# Side-chain recognition between an antibody Fv and a DUF501 protein

The target was a DUF501 domain-containing protein from Thermotogaceae.

Target sequence: MEGVLFEDVLIIERQIGRKPLGVRRVVLRCEHNFPVVIENECEIDGKPFPTLFWLVCPKLCREISRLEQLGWISRFEKIINEDPDFERAYIDAHLQVRELRDKVVRNEGARQILSRLGTGGIRNLRTVKCLHLHVADRLAGVKNPVGEMVLQMIDRPFCEGDRILCRELRA

Starting Fv, numbered sequentially along each chain: VH: QVQLVQSGAEVKKPGASVKVSCKASGYTFTRYAINWVRQAPGQGLEWMGDISPNPDDTQYDKKFQGRVTMTRDTSISTAYMELSRLRSDDTAVYYCARSRYLLYTPSAMDVWGQGTTVTVSS VL: DIQMTQSPSFLSASVGDRVTITCRASQGIIFVLAWYQQKPEKAPKRLIYAAVNLSSGVPSRFSGSGSGTEFTLTISSLQPEDFATYYCQQYKSYPFTFGQGTKLEIK

Folding the sequences together gives this model.
């Protein structure tokens, strides 16, 4: 795979507060050149890891967590159950991730397990799990209607002006 | 700190063209679309179009298609709207307004310019 | 094109009143709707985005609700500075469209 910089891996570890599983590449960077979305390995030692795209930007994660605290997971699940066009777009987003993930998994046992799962390992494709997952997918180019709507609900998803959170992570 | 400052008032004759500028400051210009909205005297707001950041792509309301051109110069953080073949019913205040634009997904307009009055009279 | 229809077009109310303005979309827009306040000779100011989210610096007496095709803006206790014209706007699909406006005047 195209190289990911060692410096990026260190910054990502500090962004998420733990060692990343296996970073394949940085998919999106903010204007200050810090990782926002990464593509991750979906197979480690033959074991499946269903989350292909991870959101790592601390500011965006915080904004999304506020929406979750306001009950937006349940509100989106309601929309999925009540709006057939939204439901179809949401299911198609799961299938898009399933296809992308299939391309990066080599172990046939892991592939078979992952082929039954939606994005992030979701089993019931009418449930949401968390909003961060869908925003990461959307920012990576997946046509995820939940991720799209969440981004429209966040006025300032990235650092602006004088407070650039990730600058302190480089030291 | 975020600010959109527009060019001054214009008086034009029918058939002429007008070009309004909108200079942005206090934010990363290439992360936001610039919308143009007009308001005729005593009337409501009318969206004219936008120019998206990177790549520069435009969307115009069909009412203005063929008469409006929206451009920008990222080196000076300035957007432009040019309206040609002016008519008396183009008399209005013209506003620029930014909206965050990420992966072809626009947001609501959060910061507006002060407006530019364009008067078209014979 | 998605048509936005506001109701009422004109509203007379007293300071302290609870005021509700409605906006109807001709097609479903889920919750991709903003509310703007405009005072005479001034640019519009965004109050609400994504149907329910209060913009920074907007007093908490303003609130938005609704989804799909029916939306409301509520002012819980009207203040003298709230007399203005209010617009809804959908931003789900191009061309973005405004409602015709609701002028709120003091009784």
């Amino acid at each position: 795979m195209e190289g990911v910089l060692f410096e990026d891996v260190l910054i990502i570890e500090r962004q998420i507060g733990r060692k990343p599983l296996g970073v394949r590449r940085v998919v999106l960077r903010c204007e200050h050149n810090f990782p926002v979305v990464i593509e991750n390995e979906c197979e480690i030692d033959g074991k499946p890891f269903p989350t292909l795209f991870w959101l790592v930007c601390p500011k965006l994660c915080r904004e999304i967590s506020r929406l979750e605290q306001l009950g937006w997971i349940s509100r989106f699940e309601k929309i999925i159950n009540e709006d057939p066009d939204f439901e179809r777009a949401y299911i198609d987003a799961h299938l898009q991730v399933r296809e992308l993930r299939d391309k990066v998994v080599r172990n046939e046992g892991a592939r078979q397990i992952l082929s039954r799962l939606g994005t992030g390992g979701i089993r019931n494709l009418r449930t949401v799990k968390c909003l961060h997952l869908h925003v990461a997918d959307r920012l990576a180019g997946v046509k995820n209607p939940v991720g799209e709507m969440v981004l429209q609900m966040i006025d300032r998803p990235f650092c602006e002006g004088d407070r650039i959170l990730c600058r302190e992570l480089r030291a | 700190q975020v600010q959109l400052v527009q060019s001054g008032a214009e008086v034009k004759k029918p058939g002429a063209s007008v070009k309004v500028s909108c200079k942005a400051s206090g934010y990363t210009f290439t992360r936001y679309a610039i919308n143009w909205v007009r308001q005729a005297p005593g009337q409501g707001l009318e969206w004219m179009g936008d120019i998206s950041p990177n790549p520069d792509d435009t969307q115009y309301d069909k009412k203005f298609q063929g008469r409006v051109t929206m451009t920008r110069d990222t080196s000076i953080s300035t957007a432009y709207m040019e309206l040609s073949r002016l008519r008396s019913d183009d008399t209005a205040v013209y506003y620029c307004a930014r909206s965050r634009y990420l992966l072809y997904t626009p947001s609501a307009m959060d910061v507006w310019g002060q407006g530019t009055t364009v008067t078209v009279s014979s | 094109d998605i048509q936005m229809t506001q109701s009422p077009s004109f509203l007379s109310a007293s300071v302290g009143d609870r005021v509700t303005i409605t906006c109807r979309a001709s097609q479903g827009i889920i919750f991709v709707l903003a509310w703007y306040q405009q005072k005479p000779e001034k640019a519009p100011k965004r109050l609400i985005y994504a149907a329910v989210n209060l913009s920074s610096g907007v007093p908490s007496r303003f609130s938005g609700s609704g989804s799909g095709t029916e939306f409301t803006l509520t002012i819980s206790s009207l203040q003298p500075e709230d007399f203005a014209t209010y617009y809804c706007q959908q931003y789900k699909s191009y061309p973005f469209t405004f409602g015709q406006g609701t002028k709120l005047e003091i009784k």

All structures and outcomes described here were computed, and none was measured in an experiment.

## The first CDR loops and heavy-chain Arg100

The first mutant modeled combined heavy-chain Tyr32Arg with light-chain Val32His, and it appeared to impair binding. In the parent sequence, the tyrosine hydrogen-bonded to target Glu160 and the valine lay against target Met149. The mutant could not be placed reliably on the target, so its contacts were unknown, and neither substitution could be blamed alone. Both were dropped.

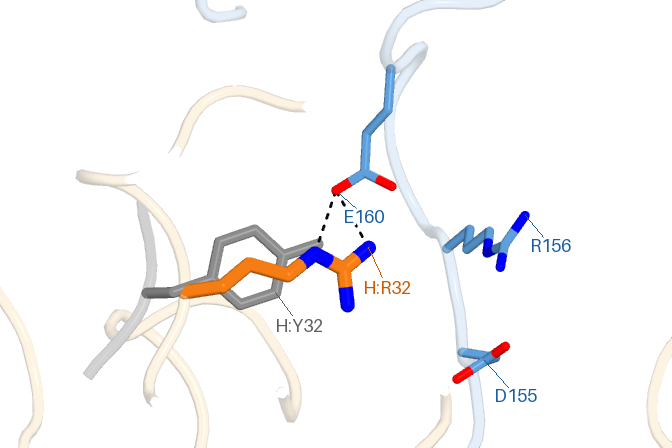
Heavy-chain Tyr32Arg with target Asp155, Arg156 and Glu160, showing the old side chain in gray, the new one in orange and the target residues in blue. Throughout, dashed lines are the polar contacts of just the one model drawn; the text follows the consensus of the predictions, so the two can differ.

Compared with the parent sequence, the mutant carrying light-chain Val32Glu showed a large loss of predicted affinity. Again no dependable binding geometry emerged. Valine had offered a small nonpolar surface to target Met149, and a carboxylate there would probably have been costly to strip of water. Valine was retained.

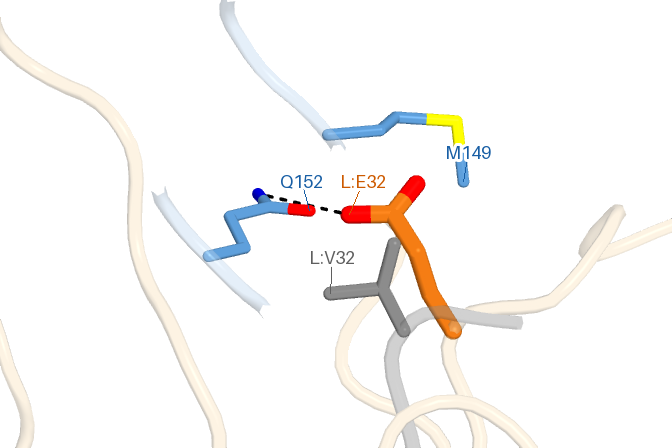
Light-chain Val32Glu with target Met149 and Gln152.

The computation for heavy-chain Tyr32Asn gave essentially unaltered binding. Asparagine lost the hydrogen bond to target Glu160 and found no lasting partner. Elsewhere, heavy-chain Arg100 gained a hydrogen bond to the backbone of target Asp155, while CDR-H3 lost some packing on target Arg138 and Glu148. The tyrosine's bond therefore seemed dispensable, although the parent sequence was kept.

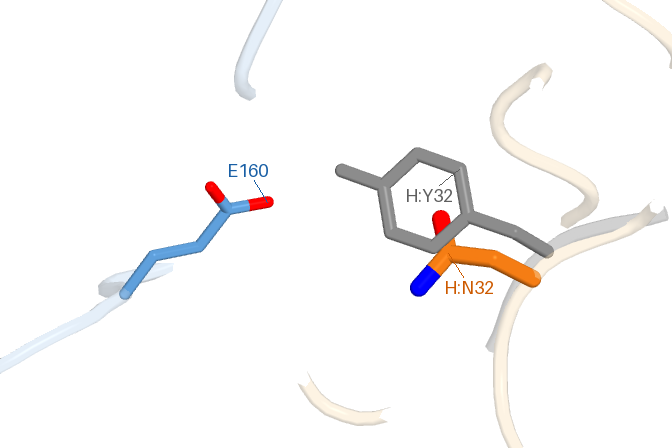
Heavy-chain Tyr32Asn with target Glu160.

Heavy-chain Arg31Glu and Arg100Leu were modeled together and appeared to impair binding severely. Heavy-chain Arg31 had rested against target Cys30 and Glu31, while Arg100 had hydrogen-bonded to the backbone of target Leu151 and Ile154 and touched Pro157. Leucine's side chain cannot donate such bonds, and the new glutamate may have repelled target Glu31. The mutant's placement was too uncertain to confirm either explanation, and the pair was discarded.

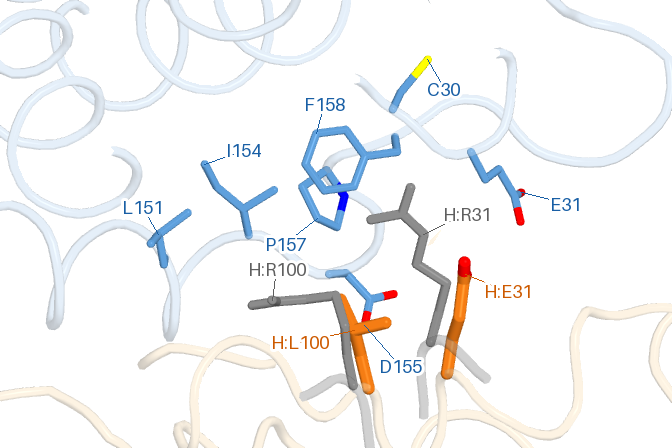
Heavy-chain Arg100Leu and Arg31Glu with target Cys30, Glu31, Leu151, Ile154 and Pro157.

Relative to the parent sequence, light-chain Phe31Leu brought a gain in predicted affinity. Phenylalanine had contacted a hydrophobic patch of target Trp72, Phe76, Ile79, Met149 and Met153, whereas leucine touched only Trp72 and Met149. The reduced contact did not itself explain the gain, though the smaller aliphatic group may have fitted with less strain. The substitution was carried forward.

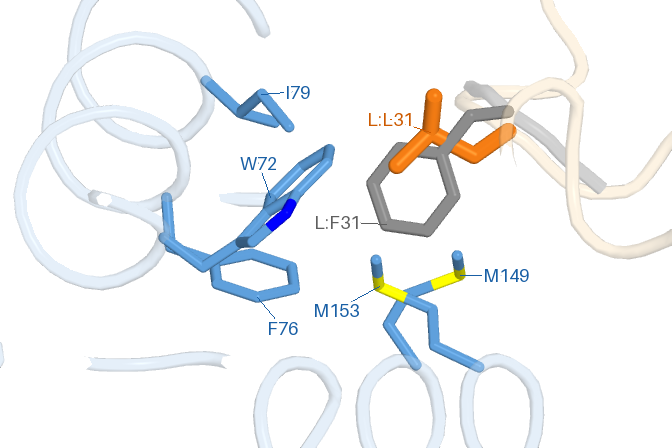
Light-chain Phe31Leu with target Trp72, Phe76, Ile79, Met149 and Met153.

## CDR-H3 and the light-chain framework

For heavy-chain Thr105Trp, the computed result was weaker binding. Threonine had hydrogen-bonded to target Arg138 and Glu148 and packed against Glu148 and Gln152. Tryptophan lay against target Glu148 and Met149 without those bonds, and heavy-chain Leu102 lost contact with target Phe158. A bulky ring seemed a poor exchange for a small polar group among charged neighbors, and threonine stayed.

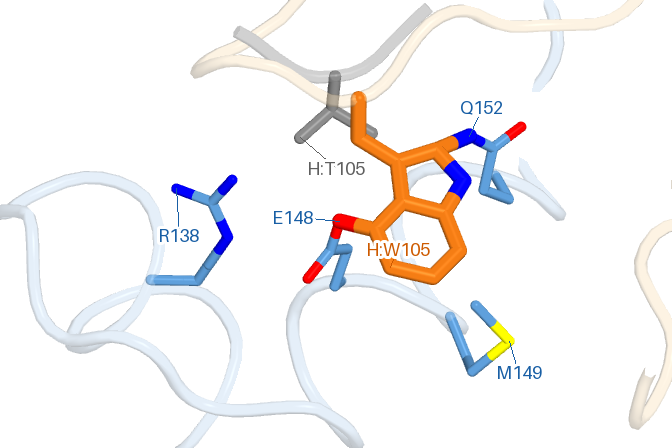
Heavy-chain Thr105Trp with target Arg138, Glu148, Met149 and Gln152.

The framework substitution light-chain Tyr49Trp, modeled next, appeared to impair binding. Tyrosine had lain along target Met153, Ile154 and Asp155 and hydrogen-bonded to the Asp155 backbone. Tryptophan lost that bond and the Ile154 contact, plausibly because it lacks the hydroxyl and has a different shape. Light-chain Val32 gained contact with target Gln152, but heavy-chain Thr105 lost its bond to target Glu148. The mutant was set aside.

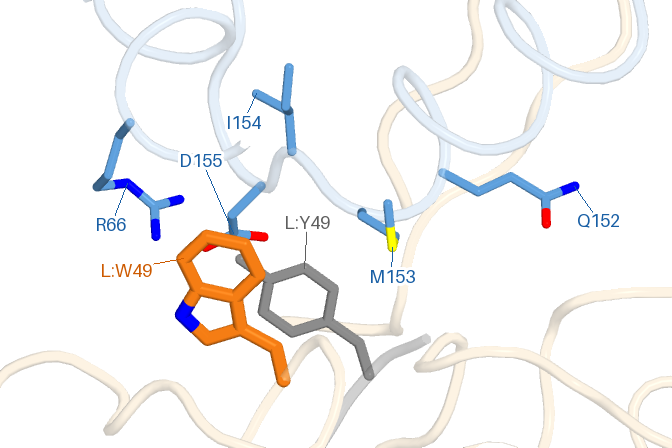
Light-chain Tyr49Trp with target Arg66, Gln152, Met153, Ile154 and Asp155.

Against the parent sequence, the mutant carrying heavy-chain Ser107Tyr showed higher predicted affinity. Serine had made no persistent contact, whereas tyrosine packed against target Leu151 and Gln152 and hydrogen-bonded to the Leu151 backbone. Heavy-chain Arg100 meanwhile traded its bonds to the backbone of target Leu151 and Ile154 for a salt bridge with target Glu160. The longer side chain probably filled space that serine could not reach, and it joined the parent sequence.

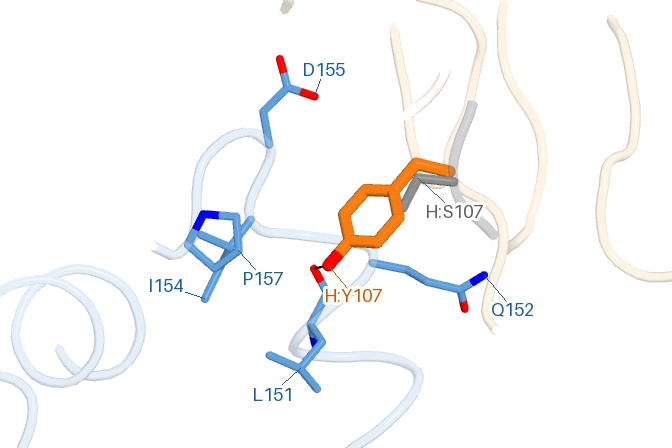
Heavy-chain Ser107Tyr with target Leu151, Gln152, Ile154, Asp155 and Pro157.

Computed binding for heavy-chain Thr105Asn was about the same. Asparagine gave up threonine's hydrogen bond to target Arg138 and its contact with Gln152, but bonded to target Glu148. Light-chain Ile30 also replaced Leu31 against target Met149. Together with the tryptophan result, this suggested that modest size and polarity mattered more than a particular partner. Threonine was kept.

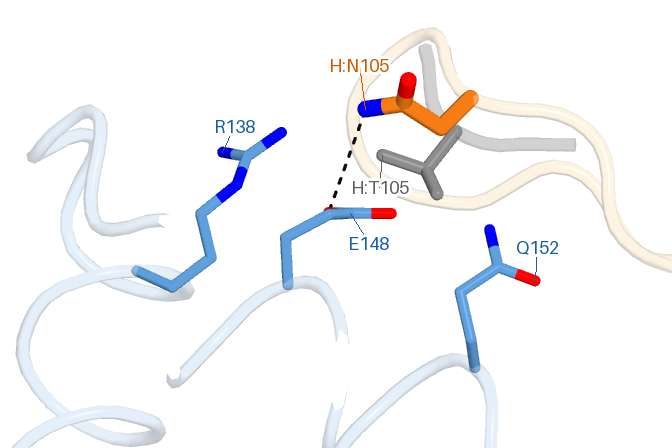
Heavy-chain Thr105Asn with target Arg138, Glu148 and Gln152.

## Heavy-chain position 98 and the contact loops

When heavy-chain Arg98Lys and light-chain Leu31His were modeled together, binding appeared greatly impaired. Neither arginine nor lysine at heavy-chain position 98 held a steady contact. Histidine kept leucine's contact with target Trp72 but ceded target Met149 to light-chain Ile30. CDR-L2 lost contacts with target Trp72 and Met153, and heavy-chain Arg31 lost its salt bridge to target Glu31. A polar ring on the hydrophobic patch was the likelier cause, although it was not tested alone. Neither substitution was kept.

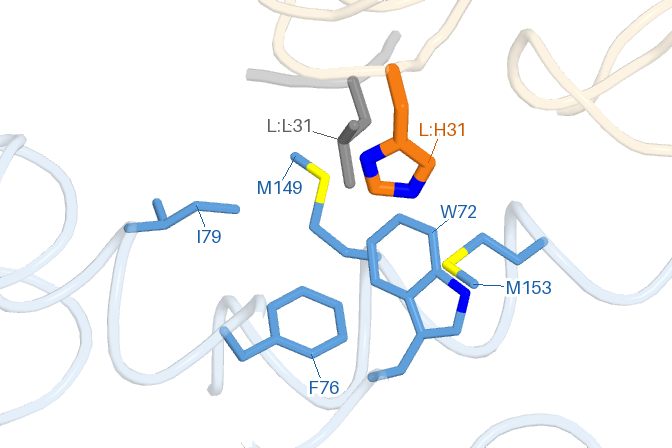
Light-chain Leu31His with target Trp72, Phe76, Ile79, Met149 and Met153.

In comparison with the parent sequence, heavy-chain Arg98Glu with Tyr107Pro showed a large drop in predicted affinity. Glutamate made no stable contact, and proline only grazed target Gln152, losing tyrosine's packing and hydrogen bond. The Fv shifted, bringing heavy-chain Arg100 and Asp110 to target Arg156 while losing contacts with target Arg138, Phe158 and Glu160. Proline may have distorted the loop, but the charge reversal could also have contributed. The pair was rejected.

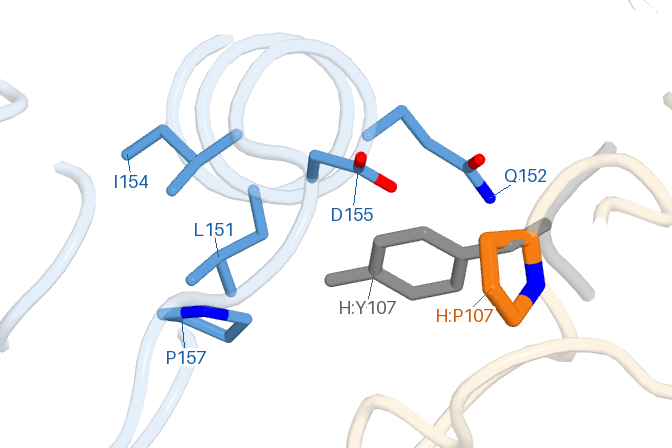
Heavy-chain Tyr107Pro with target Leu151, Gln152, Ile154, Asp155 and Pro157.

The calculation for heavy-chain Arg98Gln with Leu103Glu returned roughly unchanged binding. Glutamine, like arginine, had no steady partner. Glutamate preserved leucine's backbone hydrogen bond to target Arg138 and its packing on Leu139, though not on Arg138. Among other adjustments, heavy-chain Tyr32 released target Glu160 and heavy-chain Leu102 left target Leu151. A bond made through the main chain may explain why so different a side chain was tolerated. The parent sequence stood.

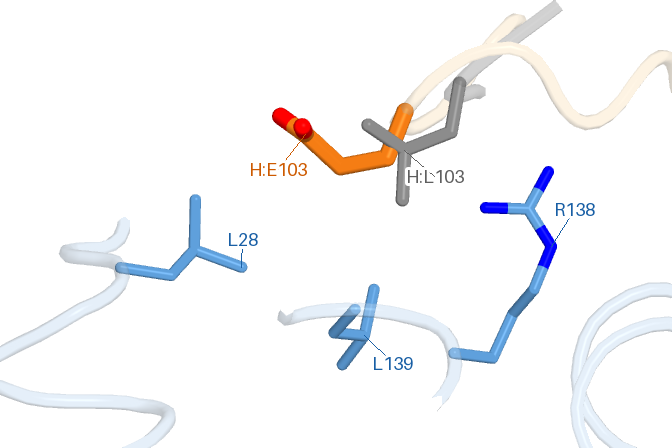
Heavy-chain Leu103Glu with target Leu28, Arg138 and Leu139.

## CDR-L2 and the third CDR loops

Light-chain Asn53Met and Phe96Leu were modeled as a pair and appeared to enhance binding. Asparagine had touched only target Met153, while methionine also reached Leu67. Neither residue at light-chain position 96 engaged the target steadily. In the heavy chain, Arg100 exchanged its salt bridge for renewed bonds to the backbone of target Leu151 and Ile154, and Tyr107 bonded to the backbone of target Gln152. Heavy-chain Leu103 lost its bond to target Arg138 and its contact with Leu139. Wider hydrophobic contact was a plausible source of the gain, but the substitutions were not separated. Both were carried forward.

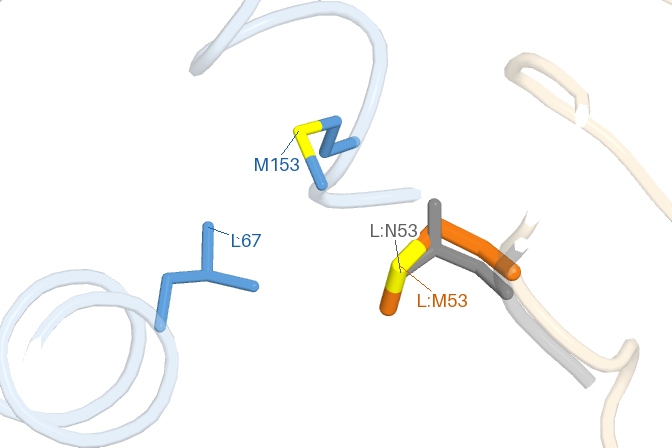
Light-chain Asn53Met with target Leu67 and Met153.

Beside this parent sequence, the mutant carrying heavy-chain Tyr104Asn and light-chain Ser55Asp showed no appreciable change in predicted affinity. Neither original residue had a lasting target contact, nor did the asparagine. The aspartate sat near the like-charged target Asp155, and CDR-H3 lost packing on target Pro157 and Phe158. The contacts did not explain why this cost so little. Neither substitution was adopted.

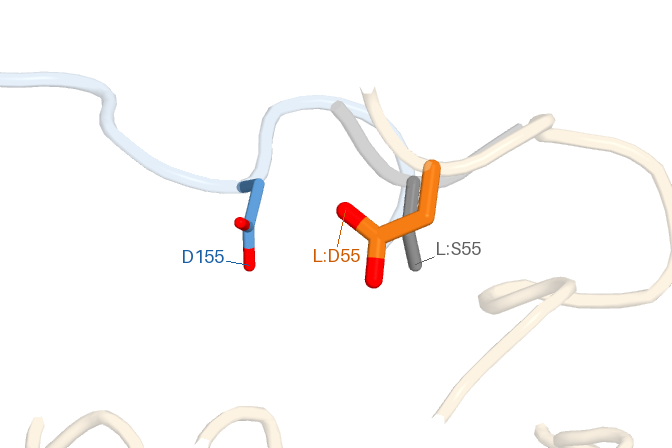
Light-chain Ser55Asp with target Asp155.

## The interface as a whole

The highest-ranked design carried heavy-chain Ser107Tyr and light-chain Phe31Leu, Asn53Met and Phe96Leu. It was predicted to bind far better than the starting Fv, and its interface was modeled with confidence.

Final sequence: VH: QVQLVQSGAEVKKPGASVKVSCKASGYTFTRYAINWVRQAPGQGLEWMGDISPNPDDTQYDKKFQGRVTMTRDTSISTAYMELSRLRSDDTAVYYCARSRYLLYTPYAMDVWGQGTTVTVSS VL: DIQMTQSPSFLSASVGDRVTITCRASQGIILVLAWYQQKPEKAPKRLIYAAVMLSSGVPSRFSGSGSGTEFTLTISSLQPEDFATYYCQQYKSYPLTFGQGTKLEIK

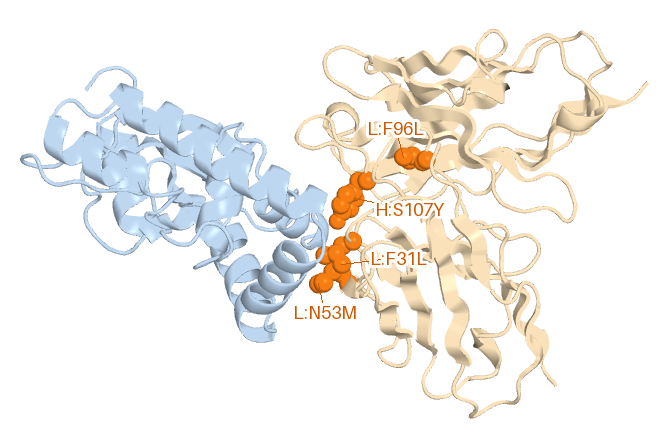
The final complex, with the target in pale blue, the Fv in pale orange and the side chains that differ from the start as orange spheres.

The predictions favored nonpolar side chains of moderate size against the target's hydrophobic helical surface. In the light chain, these were Leu31 on target Trp72 and Phe76, Val32 on target Met149 and, tested only alongside Leu96, Met53 on target Leu67 and Met153. Along target residues 151 to 155, they favored side chains able to both pack and hydrogen-bond to the backbone: heavy-chain Tyr107, light-chain Tyr49 (whose bond appeared in only some models) and probably heavy-chain Arg100. Heavy-chain Arg31 and light-chain Arg46 added salt bridges to target Glu31 and Asp155, respectively, although their individual value was not established.

Heavy-chain positions 32, 103 and 104 and light-chain position 55 tolerated some change, and heavy-chain position 105 suited a small polar residue. The predictions disfavored a negative charge at light-chain position 32 and tryptophan at heavy-chain position 105 or light-chain position 49. On the weaker evidence of paired substitutions, they also disfavored histidine on the hydrophobic patch, proline at heavy-chain position 107 and the joint loss of heavy-chain Arg31 and Arg100.